# Side-chain replacements in a minibinder for UspA

The binder covers an exposed β-strand edge on UspA, a universal stress protein from Pseudomonadota, along with the helices on either side.

Target sequence: MFKKILMAYNGSRDGKEALLQCCEIASFTKAETHLLAVAGMPSSMFLTEGFLPEELLEEEKKRAQEVLEEGVAQLKNRGYAVTGHLAVGEPVEEICRLASEIGAGLIVVGHERRGIARWWHGSIGKTLLDHAPCSVFVALTRS

Starting binder: MSLILYFLLNPTEDEVREVIRVAKHLKRRYPDYPVAIVIIYYDEDGNRRAFAIPISPTEPVYLEVDEDGYATLRTRRYSVTFKVRKQ

Structure prediction before any mutation:
């Protein structure tokens, strides 16, 4: 049952490809679509940067908000109703929490083997299926 | 060129039928993409198991599960590893 779909969107080229495939699923199933962008902790965060973590977090939130707004606009421009969500934290944890909260029947993710999607690479490829409360659609691309 | 995978977690028969219908739609929309459904379920002993259903495949699709509970789905150009058994 694809009543509600949660798309985890990171704004990468492969994420945009997965978004298009999510649109095909949502159109075919008439599903309610939710889009999530996650502001994660940068890997460059160190204990010696006492004031930088807060500023870096605010920059990540701003970037994630821009990604979210772009993804929402793309869906709306294609005629899809969409609810946007912004979260802060570990991507797999936040994806699974929101999927449970909204009662999603499908999680949609794009997976890139290299490049700008490395924030998600290890977590999505290894842990999402172990923790997901529902079925997972994965679009894998060659870049 | 993408590989499209649907991972179904302990699905009902109706859920499998619904996903097959969606997967066939995507295969018609993207005929050059390999499309497969991976069903993850619990056997009689409570162990998580997995198998793959290729959708109108133009190449072989293989699924292997190793001793550590990791499954690898293989096509000619793609290899995807995921956890089946919780350790």
């Amino acid at each position: 049952m694809f009543k509600k779909i949660l798309m985890a969107y990171n704004g990468s080229r492969d994420g945009k490809e997965a978004l298009l495939q999510c649109c095909e699923i949502a159109s075919f199933t008439k599903a309610e679509t939710h889009l999530l962008a996650v502001a994660g902790m940068p890997s460059s965060m160190f204990l010696t940067e006492g004031f930088l973590p807060e500023e870096l977090l605010e920059e990540e939130k701003k970037r994630a908000q821009e990604v979210l707004e772009e993804g929402v606009a793309q869906l709306k421009n294609r005629g899809y109703a969409v609810t946007g969500h912004l979260a802060v934290g570990e991507p797999v944890e936040e994806i699974c929490r929101l999927a449970s909260e909204i009662g999603a029947g499908l999680i949609v993710v794009g997976h890139e083997r290299r490049g700008i999607a490395r924030w998600w690479h290890g977590s999505i490829g290894k842990t999402l299926l172990d923790h997901a409360p529902c079925s997972v659609f994965v679009a894998l691309t060659r870049s | 060129m993408s590989l499209i995978l649907y991972f179904l977690l302990n699905p009902t028969e109706d859920e499998v039928r619904e996903v097959i219908r969606v997967a066939k739609h995507l295969k018609r929309r993207y005929p050059d993409y390999p499309v497969a459904i991976v069903i993850i379920y619990y056997d009689e002993d409570g162990n998580r198991r997995a198998f793959a259903i290729p959708i109108s495949p133009t190449e072989p699709v293989y699924l292997e599960v190793d001793e550590d509970g990791y499954a690898t789905l293989r096509t000619r150009r793609y290899s995807v590893t995921f956890k089946v058994r919780k350790q």

At the start, the binder's first strand pairs with target V136, V138 and L140, while its first helix lies against target F2, E24, I25 and F28. All structures and binding effects here are computed, not measured. Each variant makes one replacement in the incumbent, the best binder so far.

## I to R at position 40

What does arginine do in the binder's second strand?

Result: Predicted binding is about the same, and the incumbent stays. I40 has no steady target contact, whereas R40 meets target L129 and forms a salt bridge with target D130. Losses elsewhere, including binder M1's backbone hydrogen bond, may offset this.

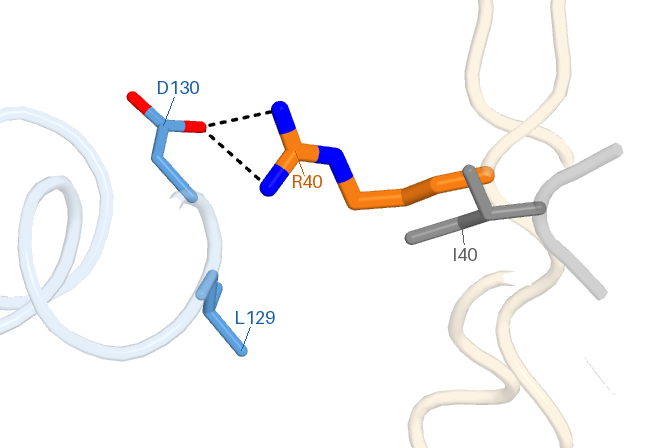
I to R at position 40, with the old side chain gray, the new one orange, and target L129 and D130 blue. These views use one predicted model apiece and draw its polar contacts as dashes; only those that persist from model to model count as bonds in the text.

## F to P at position 7

How does proline fare just after the first strand?

Result: The predicted loss is large. F7 touches target L129 and V138, and its backbone hydrogen-bonds to target S135 and V136. The variant cannot be placed reliably, plausibly because proline lacks both the aromatic ring and the backbone NH this arrangement uses.

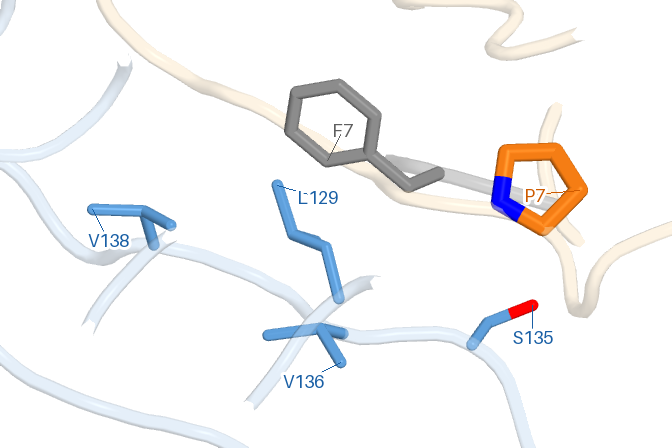
F to P at position 7, with target L129, S135, V136 and V138.

## Y to L at position 33

Does it matter whether this loop carries tyrosine or leucine?

Result: Expected binding hardly moves, so tyrosine stays. Y33 hydrogen-bonds to target E17, while L33 makes no lasting contact, suggesting that the bond contributes little.

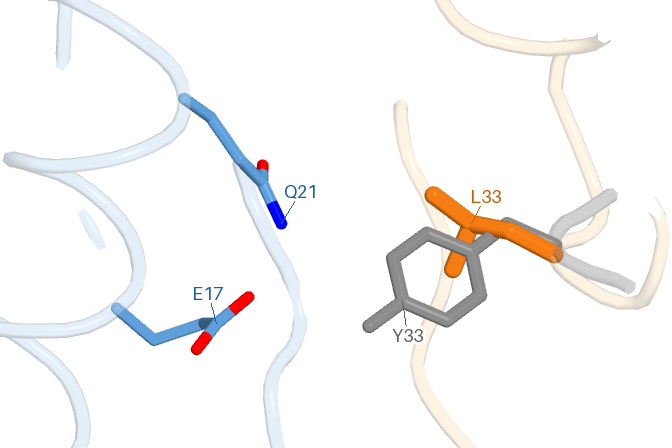
Y to L at position 33, with target E17 and Q21.

## L to I at position 3

What follows from moving a side-chain branch in the first strand?

Result: A predicted gain makes this the incumbent. I3 keeps leucine's contact and backbone pairing with target L140 and also reaches target R113, while binder F7 picks up target W119 and W120. Isoleucine's preference for β-strands may help.

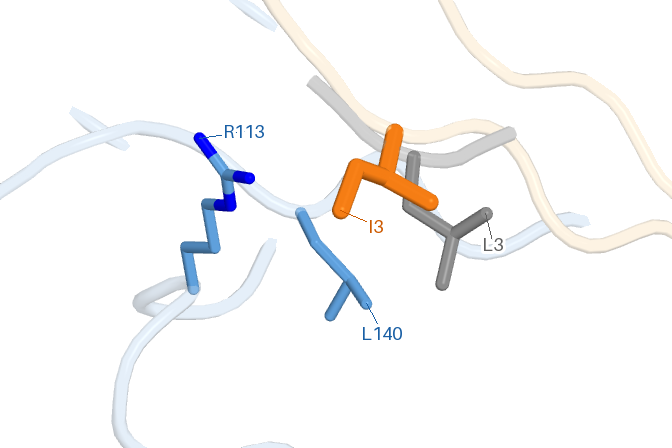
L to I at position 3, with target R113 and L140.

## H to A at position 25

What happens with a smaller side chain in the first helix?

Result: This variant is expected to be a much weaker binder. H25 hydrogen-bonds to target E24 and rests against target F28. Alanine offers neither a polar group nor a ring, which may explain why no dependable pose emerges.

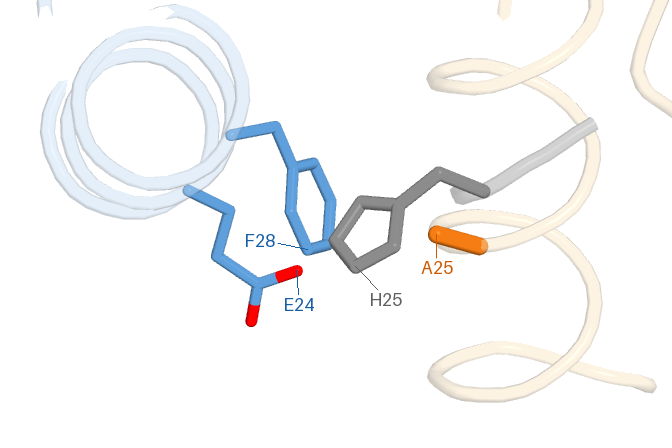
H to A at position 25, with target E24 and F28.

## L to F at position 9

How does an aromatic ring suit this loop position?

Result: It brings a large predicted loss. L9 nestles against target L129, C134 and S135, but F9 only grazes target L129 and D130. Backbone hydrogen bonds from binder positions 7 and 9 to target S135 disappear, suggesting that the ring displaces the loop.

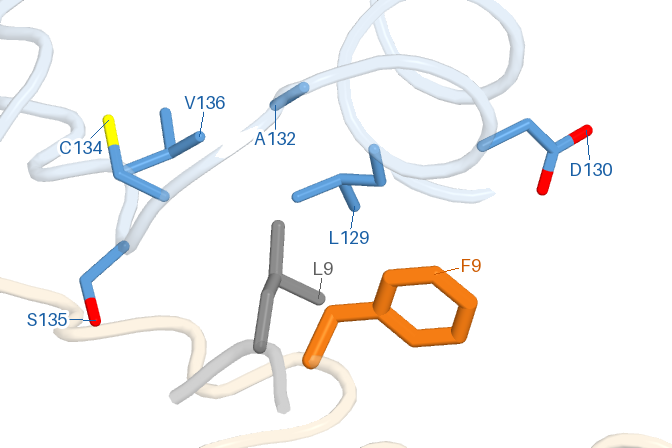
L to F at position 9, with target L129, D130, C134 and S135.

## L to P at position 8

What does proline do one position earlier in that loop?

Result: The variant is expected to be a stronger binder and becomes the incumbent. L8 only brushes target S135, whereas P8 sits against target C134 and S135. The pose shifts: binder M1 reaches target E17, Q21 and A139, and binder I3 loses its backbone pairing with target L140. A compact residue at position 8 may let the strand settle into a different alignment.

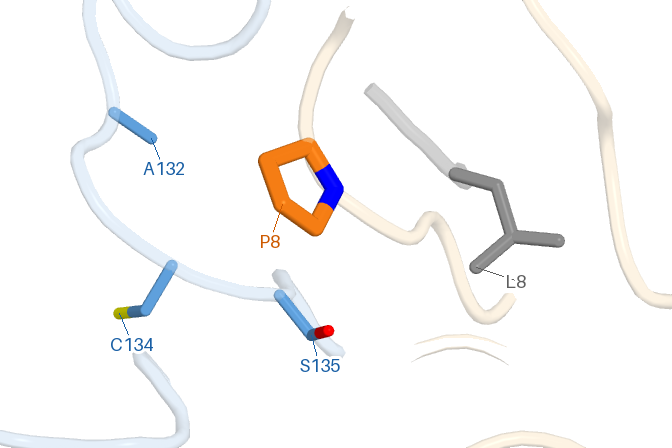
L to P at position 8, with the old binder laid onto the new pose beside target A132, C134 and S135.

## F to P at position 7, beside P8

How does this replacement fare in the current incumbent?

Result: This time there is a predicted gain, and P7 is carried forward. In the shifted pose, both F7 and P7 merely skim target S135, so proline has no pairing with the target to break. The contacts do not explain the gain, though proline may stiffen the loop.

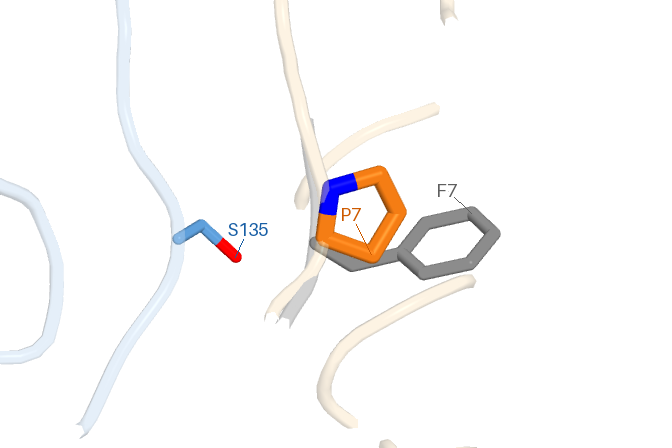
F to P at position 7, with target S135.

## L to Y at position 5

What is the effect of tyrosine in the middle of the first strand?

Result: A much weaker binder is expected. L5 contacts target F137, and Y5 keeps that contact while adding target L106. These contacts leave the loss unexplained, but a bulky ring with a polar tip may fit this hydrophobic spot poorly.

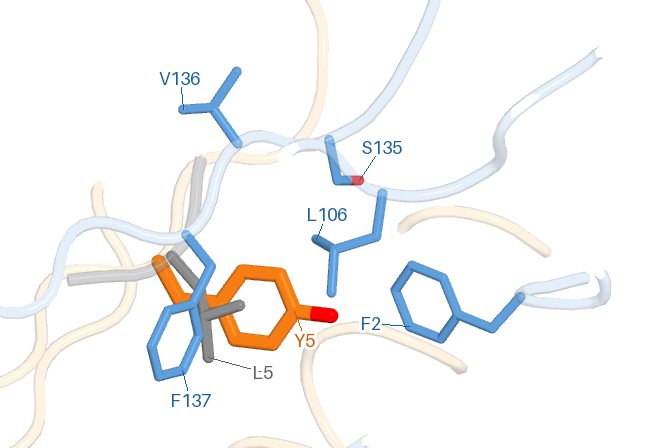
L to Y at position 5, with target F2, L106 and F137.

## Y to N at position 30

How does a short amide compare with a ring just after the first helix?

Result: Predicted binding is level, and the incumbent stands. Y30 lies at the fringe of target Q21 and E24, while N30 hydrogen-bonds to Q21. Competition from water may limit that bond's value.

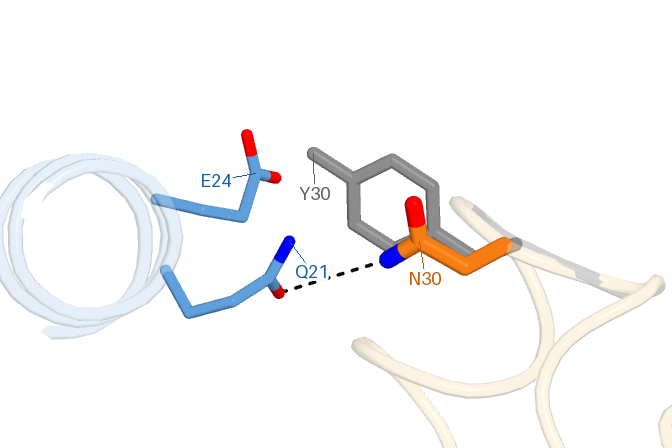
Y to N at position 30, with target Q21 and E24.

## E to R at position 15

What comes of reversing a charge in the first helix?

Result: No clear change is predicted, so E15 remains. Glutamate scarcely reaches target P133 and S135, and arginine only grazes S135. Neither has a charged partner on the target, which may explain the indifference.

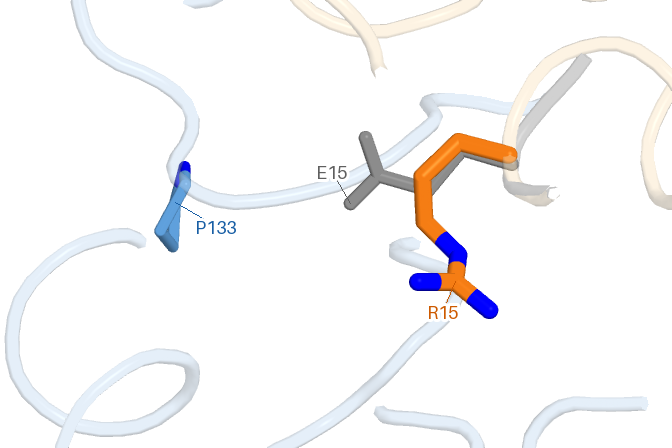
E to R at position 15, with target P133.

## S to E at position 2

What does a negative charge do near the binder's N-terminus?

Result: The variant is expected to bind about as well and is not adopted. A salt bridge replaces serine's hydrogen bond to target R113. Both residues pair with the backbone of target L140, which may matter more than the side chain.

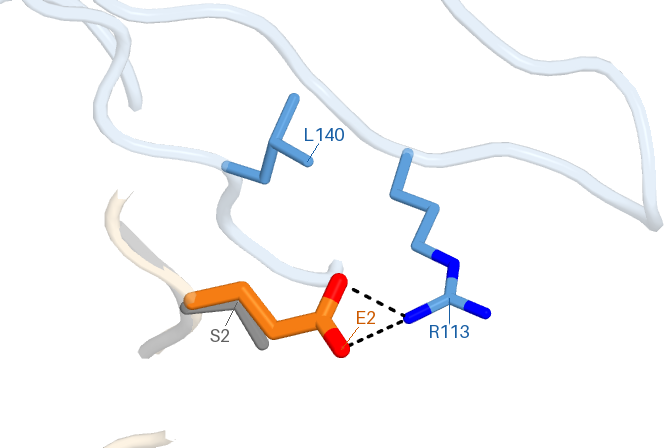
S to E at position 2, with target R113 and L140.

## P to L at position 8

What happens when leucine returns, now beside binder P7?

Result: A large predicted loss follows. P8 fits against target C134 and S135, whereas the variant has no reliable pose, as when P7 and L8 were combined earlier. Perhaps P7 disfavors the original alignment and L8 the shifted one.

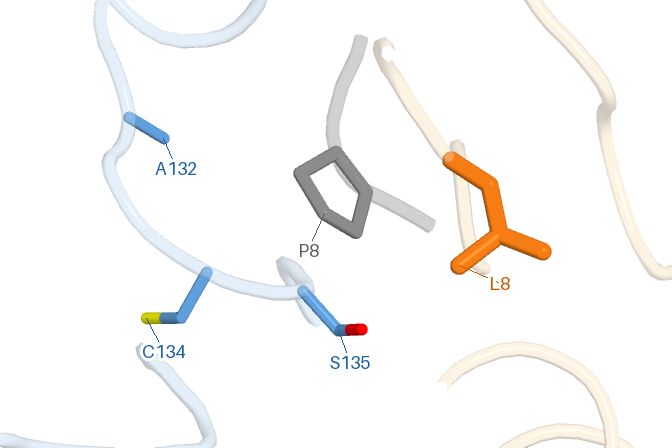
P to L at position 8, with the variant laid onto the earlier design's pose beside target A132, C134 and S135.

## R to K at position 48

Does the kind of positive side chain matter in the third strand?

Result: Predicted binding is essentially unchanged, and R48 is retained. Both residues form a salt bridge with target D130, so either seems adequate.

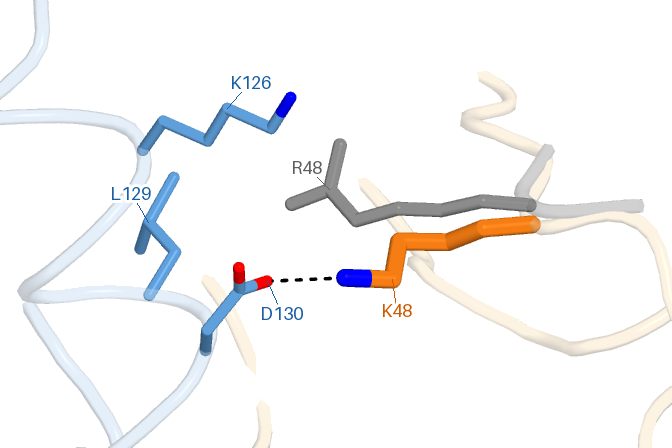
R to K at position 48, with target K126, L129 and D130.

## P to S at position 8

How does serine compare with proline here?

Result: The prediction is roughly a tie, leaving P8 in place. S8 keeps proline's contact with target C134 but not S135, which now hydrogen-bonds to binder E15. Compactness may therefore matter more here than proline's rigidity.

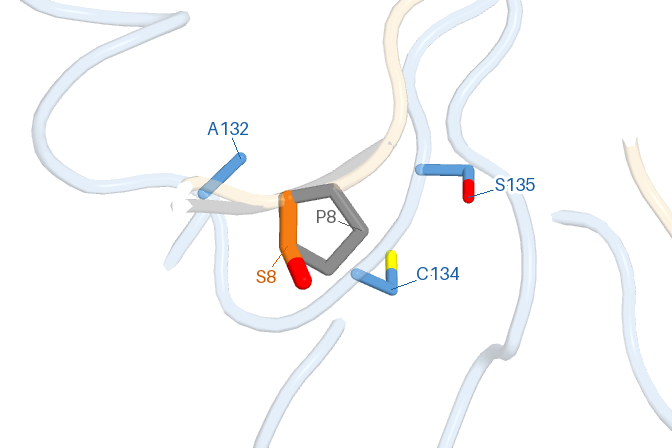
P to S at position 8, with target A132, C134 and S135.

## I to Y at position 40

What does tyrosine do in the second strand?

Result: Neither a clear gain nor a clear loss is predicted, and the incumbent holds. I40 now touches target L129. Y40 also reaches target W120 and hydrogen-bonds to the L129 backbone, but binder R48 loses its salt bridge with target D130, possibly an even trade.

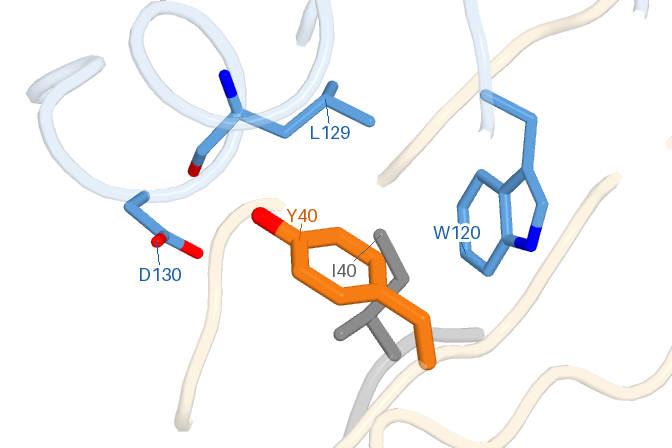
I to Y at position 40, with target W120, L129 and D130.

## The resulting design

The best design overall carries L to I at position 3, F to P at position 7 and L to P at position 8. Its interface is confidently modelled, and it is expected to be a much stronger binder than the start.

Final sequence: MSIILYPPLNPTEDEVREVIRVAKHLKRRYPDYPVAIVIIYYDEDGNRRAFAIPISPTEPVYLEVDEDGYATLRTRRYSVTFKVRKQ

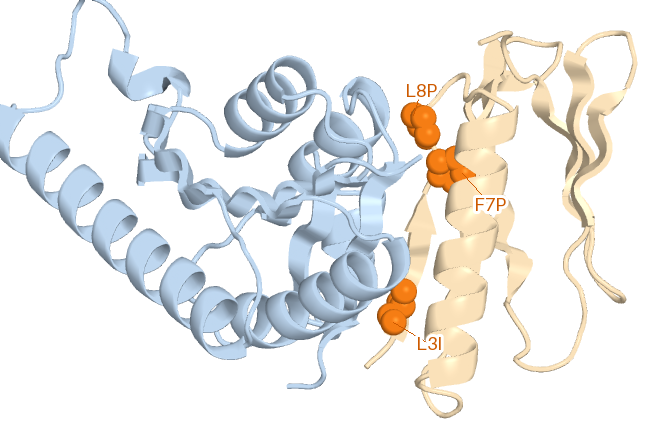
The whole final complex, with the target pale blue, the binder pale orange and side chains that differ from the start as orange spheres.

## What UspA wants from a binder

The predictions favor a strand that extends the target's sheet. Binder S2, I4 and Y6 pair with target L140, V138 and V136, an alignment shifted by one residue from the start. Aliphatic side chains at binder positions 3 and 5 cover target F137. The following loop does best with proline at 7, a compact residue at 8 and leucine at 9.

On the binder's helix, hydrophobic V22 and L26 cover the patch around target I25, H25 engages target E24 and F28, and R29 forms a salt bridge with E24. A positive side chain at binder position 48 suits target D130.

The predictions argue against tyrosine at binder position 5, phenylalanine at 9, alanine at 25, and proline at 7 beside leucine at 8. New polar contacts at positions 2, 30 and 40 bring no clear predicted gain.